# Reading the interface of a minibinder against a DUF1840 protein

The target is a DUF1840 domain-containing protein from Thiotrichales, possibly a single domain of it: MLVKFTSKSAASVSMFEKDAVRLMKLMGHSGTIPSAVRDKDVAEKLATLESALQGDLTDLVDDSAQSEDDEPPIPIDRRAYPLIELLRTAAATKENVSWDYASGAF

The starting design is a 92-residue minibinder: GRVYVELRIRNEDGNTIVLTLLGKSGEDARRVIRRLRRALLRLAKEIIRYILREDPGVKIRVYVYVYRVRDDGTEPEPKRIEELTQLEVLSQ

Modelled complex:
Amino acid sequence: MLVKFTSKSAASVSMFEKDAVRLMKLMGHSGTIPSAVRDKDVAEKLATLESALQGDLTDLVDDSAQSEDDEPPIPIDRRAYPLIELLRTAAATKENVSWDYASGAF
Amino acid sequence: GRVYVELRIRNEDGNTIVLTLLGKSGEDARRVIRRLRRALLRLAKEIIRYILREDPGVKIRVYVYVYRVRDDGTEPEPKRIEELTQLEVLSQ
């Protein structure tokens, strides 16, 4: 299942559900699909995600890595680069970010 | 350090599906890149077939990037190693 992230002004970003849930949890969200981050909270969630990806990211990701096809922890910021750009645009423009299972035309 | 390969499927509006596979530690970089690229392109082919069944007129480009994590934890910017049309992907 693909999860599609959208905002008003940025092009959408989709990824497999497993990756999306990991990133949602790293930014301090429950991982619920569908859900959203309000425009006023986007900058804070982005900062939380960036901090989790830079500092002790390996420690946070190790709890989830055991569920990912026996692979060691993956540096999340590399998988998240298109999502980080979407979040940066939304933070700069003060827009909501929402996500749901992808459906319809690409 | 480790290598991973990222594949981006993008339409004309810039909407992107991102797929990533991670290489094992200690493997030869060229062999890892070749193996992961092949796996990602097979997956992209199936996704593109599904997209085209729903919207036969959509124009798609596929981009393949390589990321290297150095032993000190730093990494250079991702390098795009390939850009493919939908026909080139479907011909894989």
């Amino acid at each position: 299942m693909l999860v599609k992230f959208t905002s008003k002004s940025a092009a959408s970003v989709s990824m497999f559900e497993k990756d999306a849930v990991r990133l949602m949890k790293l930014m301090g969200h429950s991982g619920t699909i569908p859900s959203a981050v309000r425009d006023k909270d986007v900058a804070e969630k982005l900062a939380t995600l960036e901090s989790a990806l830079q500092g002790d990211l390996t420690d946070l990701v190790d709890d989830s890595a055991q569920s990912e096809d026996d692979e060691p922890p993956i540096p999340i910021d590399r998988r998240a680069y298109p999502l980080i750009e979407l979040l940066r645009t939304a933070a700069a423009t003060k827009e909501n970010v929402s996500w749901d299972y992808a459906s319809g035309a690409f | 350090g480790r290598v991973y390969v990222e594949l981006r499927i993008r339409n004309e509006d810039g909407n992107t599906i991102v797929l990533t596979l991670l290489g094992k530690s200690g493997e030869d970089a060229r062999r890892v890149i070749r193996r992961l690229r092949r796996a990602l392109l097979r997956l992209a082919k199936e996704i593109i077939r599904y997209i085209l069944r729903e919207d036969p007129g959509v124009k798609i480009r596929v981009y393949v990037y390589v990321y290297r994590v150095r032993d000190d934890g730093t990494e250079p910017e991702p390098k795009r190693i390939e850009e493919l049309t939908q026909l080139e992907v479907l011909s894989q």

The binder's second strand pairs with the target's backbone at S12 and S14. Around that seam, binder side chains meet target F16, the C-terminal F106, and a helix carrying R78, R79 and P82.

All structures and binding effects here are computed, not measured. Each variant is compared with the parent, meaning the best design so far, and mutations are always in the binder.

## 1. Position 51

The mutation is I to T at position 51, where the helical isoleucine rests against target F106. This is expected to help, and the variant becomes the parent.

T51 still touches F106, but the binder shifts. Its I60 reaches F106 and its I17 meets target S14, while its N11 loses a hydrogen bond to the F106 backbone. A smaller, more polar side chain may let the target's tail settle better.

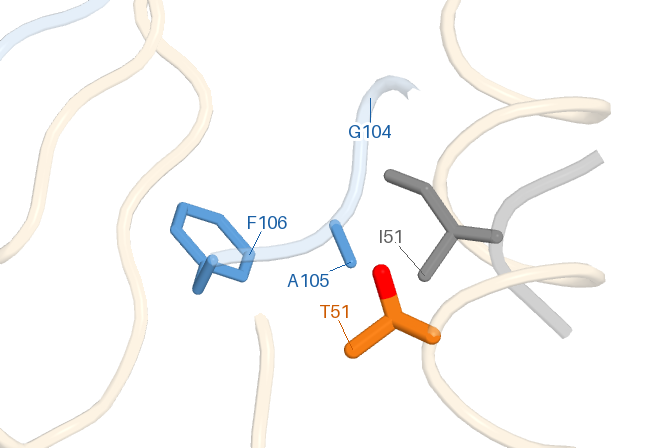
I to T at position 51 beside target G104, A105 and F106, with the old side chain gray, the new one orange and target residues blue. These views use one predicted model apiece and draw its polar contacts as dashes; some don't hold up in repeat predictions, and the text doesn't count them.

## 2. Position 14

G to I at position 14 replaces a second-strand glycine that only grazes target A11 and S12. The change is expected to hurt badly, and no reliable binding arrangement emerges. Isoleucine may crowd the seam, or the backbone may need a conformation that glycine adopts more easily.

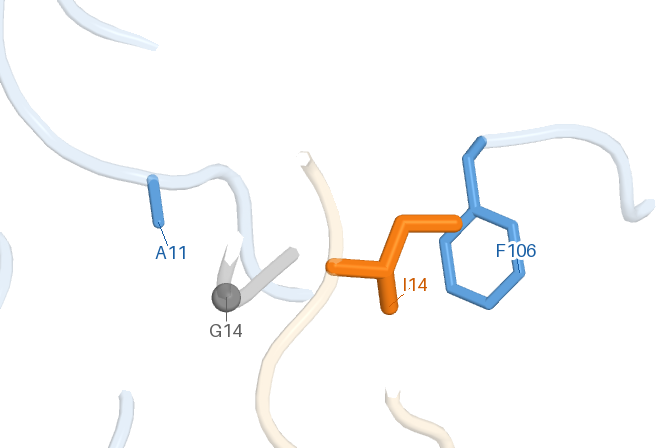
G to I at position 14, overlaid on the parent's pose, with target A11 and F106.

## 3. Positions 17, 50 and 60

This variant combines I to M at position 17, Y to S at position 50 and I to W at position 60. Both isoleucines touch target F106, I17 also meets S14, and the helical Y50 lies against target S103 and A105.

Together they are expected to hurt a great deal. M17 keeps only S14, S50 skims the tail, and W60 finds no lasting contact. Binder I9, N11 and N15 also let go of F106, though I47 picks it up. Disrupted packing around that ring is the likely cost, with no single mutation isolated.

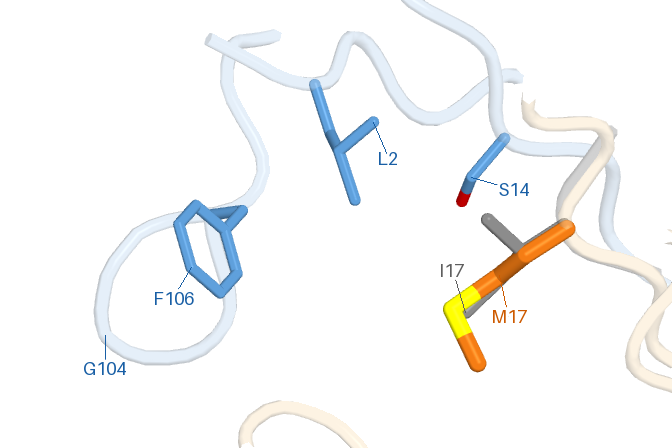
I to M at position 17, with target L2, S14, G104 and F106.

## 4. Position 75

E to Y at position 75 changes a loop glutamate that touches target P75 and sits near the similarly charged D77. Predicted binding is about the same, so the parent stays.

Y75 contacts target P75 and R78 and hydrogen-bonds to D77. That looks like better chemistry, but contacts from a possibly mobile loop may be worth little.

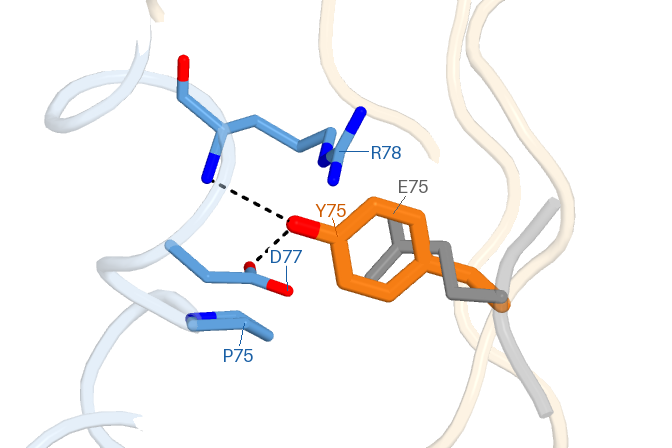
E to Y at position 75, with target P75, D77 and R78.

## 5. Position 8

On the first strand, R to W at position 8 replaces an arginine that just brushes target R78. The mutation is expected neither to help nor to hurt, and is not kept.

W8 lies against target P82, a natural partner for an aromatic ring. Losses elsewhere may cancel the gain: binder I9 leaves F106, and binder E77 loses its salt bridge to target R78.

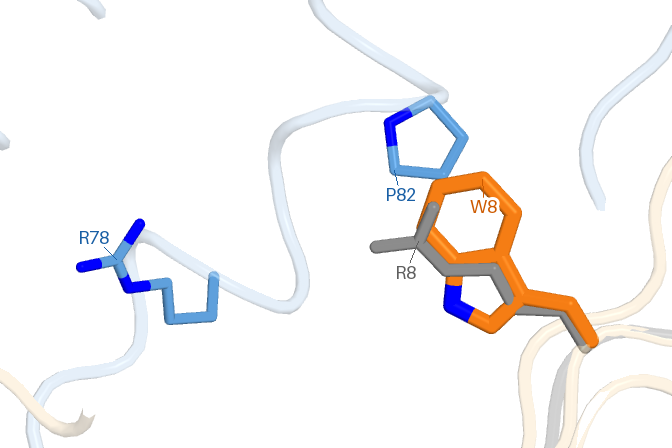
R to W at position 8, with target R78 and P82.

## 6. Positions 4, 21 and 75

The mutations are Y to L at position 4, L to R at position 21 and E to K at position 75. Binder Y4 and E75 both touch target P75, while L21 has no consistent partner.

The set is expected to hurt. The binder moves, L4 meets target R79, and R21 remains unengaged. K75 lands near R79, trading one like-charge pairing for another. That could contribute, as could binder L43 losing target F16.

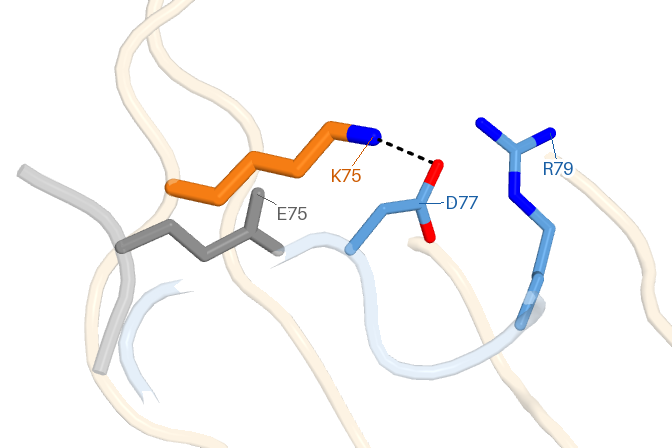
E to K at position 75, with the old binder overlaid on the new pose beside target D77 and R79.

## 7. Positions 2, 51 and 77

Here R to T at position 2 and E to K at position 77 accompany a reversal, T to I at position 51. In the parent, R2 touches target P72, E77 forms a salt bridge with target R78, and T51 contacts target F106.

This combination is also expected to hurt. T2 and K77 lose their partners, and although I51 holds F106, binder I60 no longer does. The result fits the earlier preference for threonine, but the charge changes could matter too.

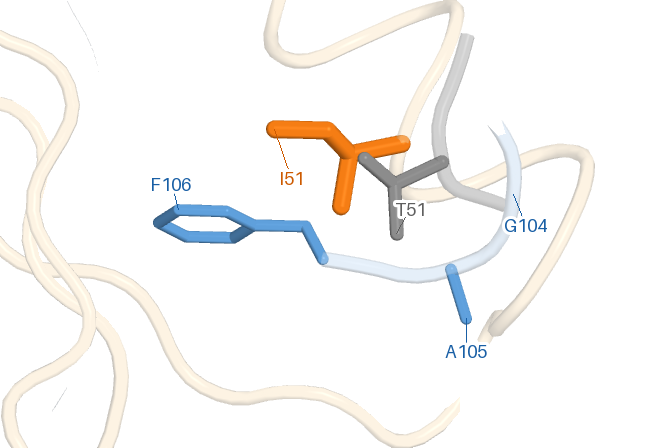
T to I at position 51, with target G104, A105 and F106.

## 8. Position 15

N to S at position 15 shortens a second-strand residue that touches target F106 and hydrogen-bonds to both the backbone and side chain of target S12. Little change in binding is expected, and the parent is retained.

S15 preserves those interactions, so a small hydroxyl can apparently do the amide's job.

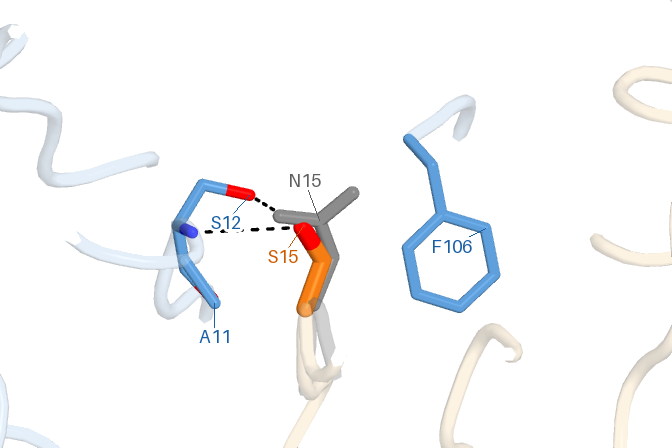
N to S at position 15, with target A11, S12 and F106.

## 9. Position 26

G to E at position 26 alters a loop glycine with no regular target contact. It is expected to hurt severely, leaving no dependable model of the complex.

Contacts do not explain this. The loop may need glycine's flexibility to turn into the helix.

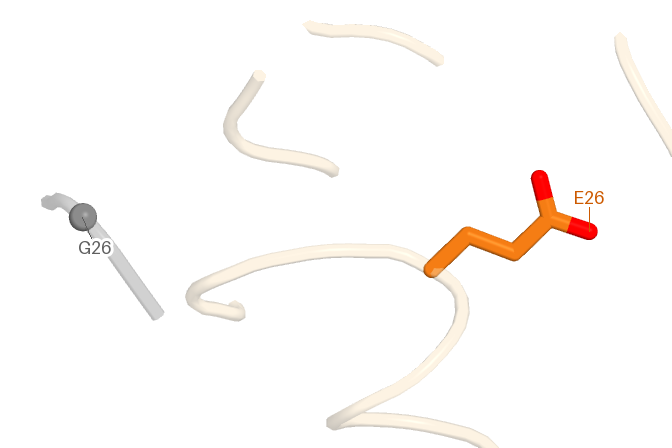
G to E at position 26, overlaid on the parent's pose, with no target residue close enough to draw.

## 10. Position 15

N to V at position 15 replaces the asparagine that bonds to target S12 and touches F106. This one is expected to hurt greatly, and the binder cannot be placed with confidence.

Valine is branched and its side chain cannot hydrogen-bond. Since serine is tolerated, the position probably needs a polar partner for S12.

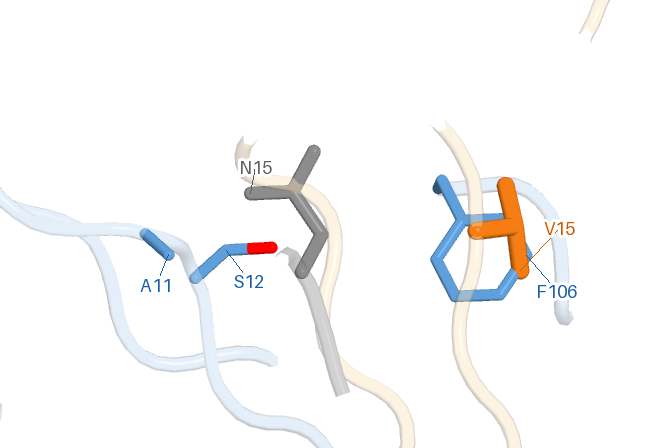
N to V at position 15, overlaid on the parent's pose, with target A11, S12 and F106.

## 11. Positions 14, 17 and 67

This variant makes G to T at position 14, I to H at position 17 and Y to M at position 67. G14 skirts target A11 and S12, I17 contacts target S14 and F106, and third-strand Y67 leans on target R78.

The trio is expected to hurt heavily, with no trustworthy docking. Losing G14 might suffice, as in variant 2, but a polar histidine may also be a poor neighbor for F106.

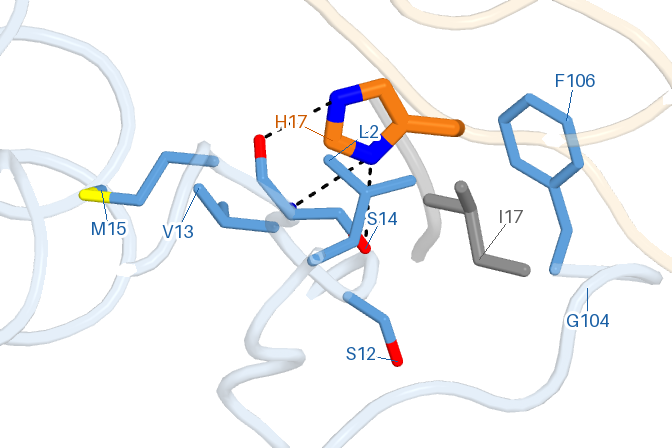
I to H at position 17, with target L2, S12 through M15, G104 and F106.

## 12. Positions 16, 25 and 78

The changes are T to S at position 16, S to N at position 25 and P to I at position 78. T16 pairs with the target backbone at S12 and S14. In the loops, S25 has no settled contact and P78 touches target R78.

No real difference in binding is expected, and none of them is kept. S16 maintains the pairing, plausibly because those bonds use only backbone atoms. N25 stays unengaged, I78 still meets R78, and binder E75 takes over the salt bridge from E77.

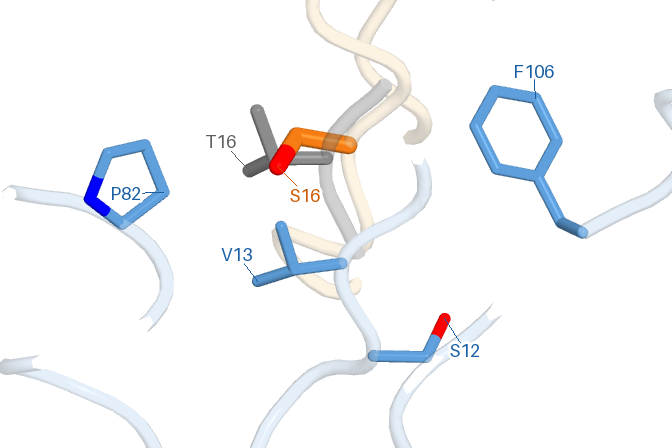
T to S at position 16, with target S12, V13, P82 and F106.

## 13. Positions 2, 11 and 50

R to T at position 2 comes with N to L at position 11 and Y to E at position 50. The old residues touch the target at P72, at F106, and at S103 and A105, respectively.

The variant is expected to hurt substantially. T2 loses P72, L11 keeps F106, and E50 retains only A105. Binder I60 also leaves F106, and the E77 salt bridge disappears. A looser hold on the tail may contribute, but the three effects cannot be separated.

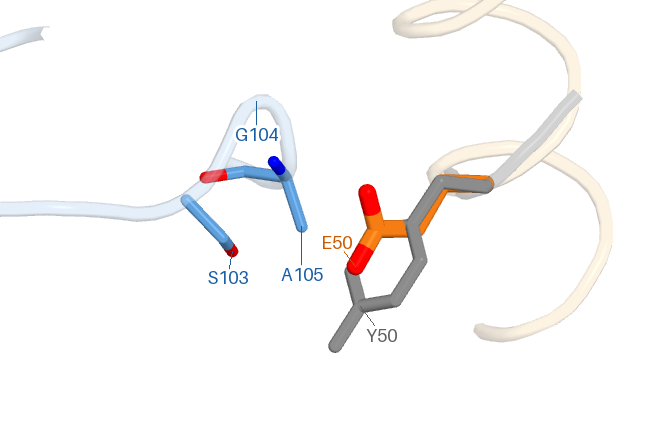
Y to E at position 50, with target S103, G104 and A105.

## 14. Positions 8, 22 and 50

This time Y to E at position 50 joins R to F at position 8 and L to S at position 22. Y50 rests on target S103 and A105, R8 grazes target R78, and L22 has no persistent contact.

The combination is expected to help, and all three mutations enter the new parent. F8 sits against target P82, E50 hydrogen-bonds to S103 while touching A105, and S22 stays unengaged. Binder T51 gains a hydrogen bond to the F106 backbone and L21 reaches target F16, while V18 trades target P82 for M15 and Y67 leaves R78.

Better polar pairing with the tail and added nonpolar packing plausibly cooperate. No mutation earns sole credit: E50 also appears in variant 13, and an aromatic at position 8 is neutral in variant 5.

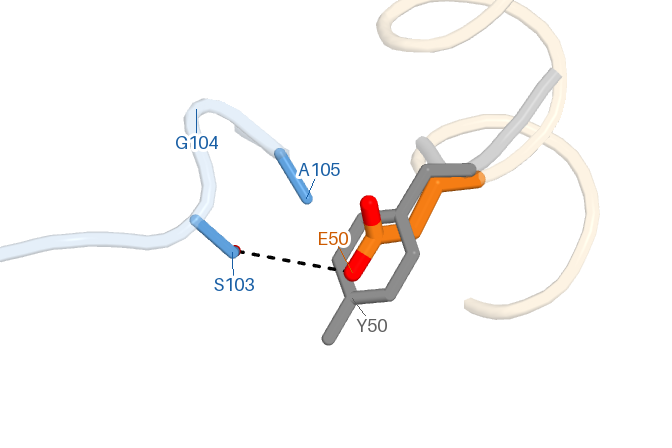
Y to E at position 50, shown beside target S103, G104 and A105.

## 15. Position 19

L to Q at position 19 replaces a second-strand leucine lying against target F16. It is expected to hurt considerably.

Q19 still touches the ring, but the binder shifts. Its L21 and L40 lose F16, and its I47 loses target G104. The polar amide probably unsettles a hydrophobic cluster, so keeping the contact is not enough.

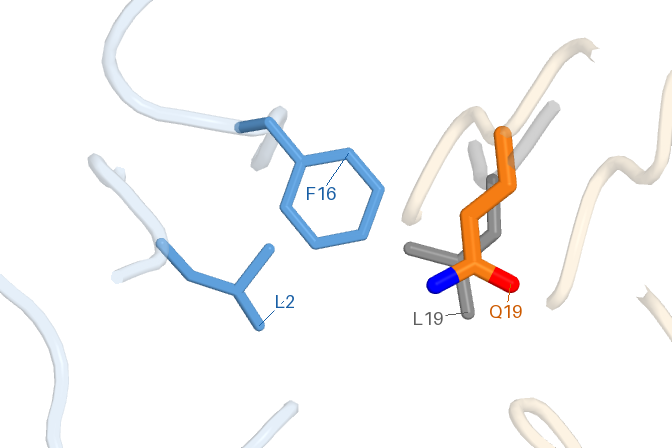
L to Q at position 19, with target L2 and F16.

## 16. Positions 6, 47 and 50

The mutations are E to D at position 6, I to P at position 47 and E to N at position 50. E6 brushes target R78 and R79, I47 touches target G104, and E50 bonds to target S103 and contacts A105.

Overall they are expected to hurt. D6 gains a salt bridge to R78, P47 keeps G104, and N50 bonds to the S103 backbone. However, binder L21 and L40 leave F16, and T51 loses its hydrogen bond to F106. Proline distorting the helix is a reasonable but untested explanation.

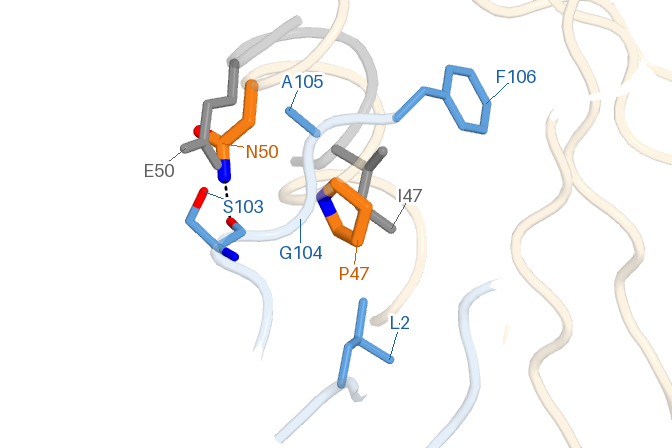
I to P at position 47 and E to N at position 50, with target L2 and S103 through F106.

## 17. Positions 14, 21 and 77

G to F at position 14 is combined with L to I at position 21 and E to L at position 77. G14 lies at the edge of target A11 and S12, L21 contacts target F16, and E77 pairs with target R78.

The set is expected to hurt sharply. The binder repositions, leaving F14 faintly touching F16 and both I21 and L77 without stable partners. Replacing G14 is again a suspect, though weaker packing on F16 could contribute.

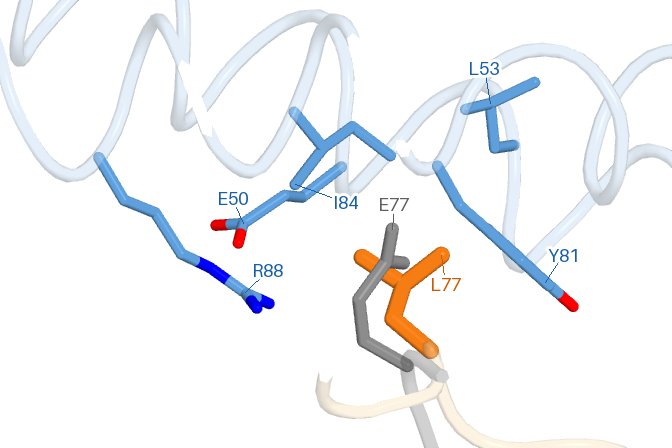
E to L at position 77, with the old binder overlaid on the new pose beside target E50, L53, Y81, I84 and R88.

## The best design and what the target wants

Variant 14 is the best overall, carrying F8, S22, E50 and T51. It is expected to bind far better than the start, and its interface is predicted with confidence.

Its sequence is: GRVYVELFIRNEDGNTIVLTLSGKSGEDARRVIRRLRRALLRLAKEIIRETLREDPGVKIRVYVYVYRVRDDGTEPEPKRIEELTQLEVLSQ

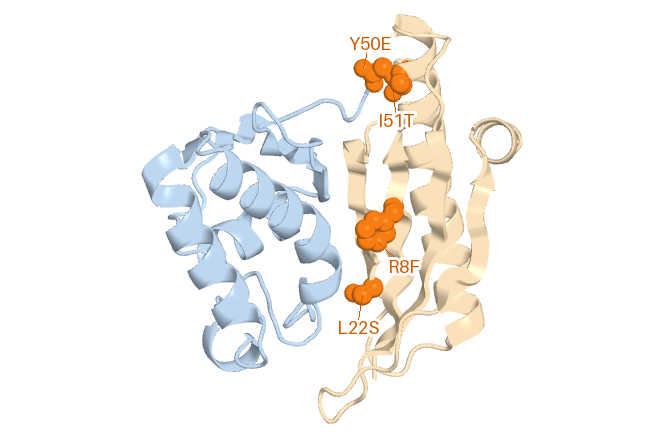
The final complex, with the target pale blue, the binder pale orange and side chains that differ from the start as orange spheres.

The predictions favor an intact strand pairing, with binder positions 16 and 18 bonded to the backbone of target S12 and S14. Binder position 15 wants a small polar side chain for S12, either asparagine or serine.

They also favor nonpolar packing around the target's two interface phenylalanines. Binder L19, L21, L40 and L43 gather at F16, with L19 the best supported by a single mutation. Binder I9, I17 and I60 meet F106, where threonine at position 51 is preferred to isoleucine and can also bond to the backbone. Binder E50 against target S103 and F8 against target P82 are supported only as part of a combination.

Extra contacts near target R78 bring no clear predicted gain. The changes to avoid are replacing binder G14 or G26, putting valine at position 15 or glutamine at position 19, and probably introducing proline into the helix.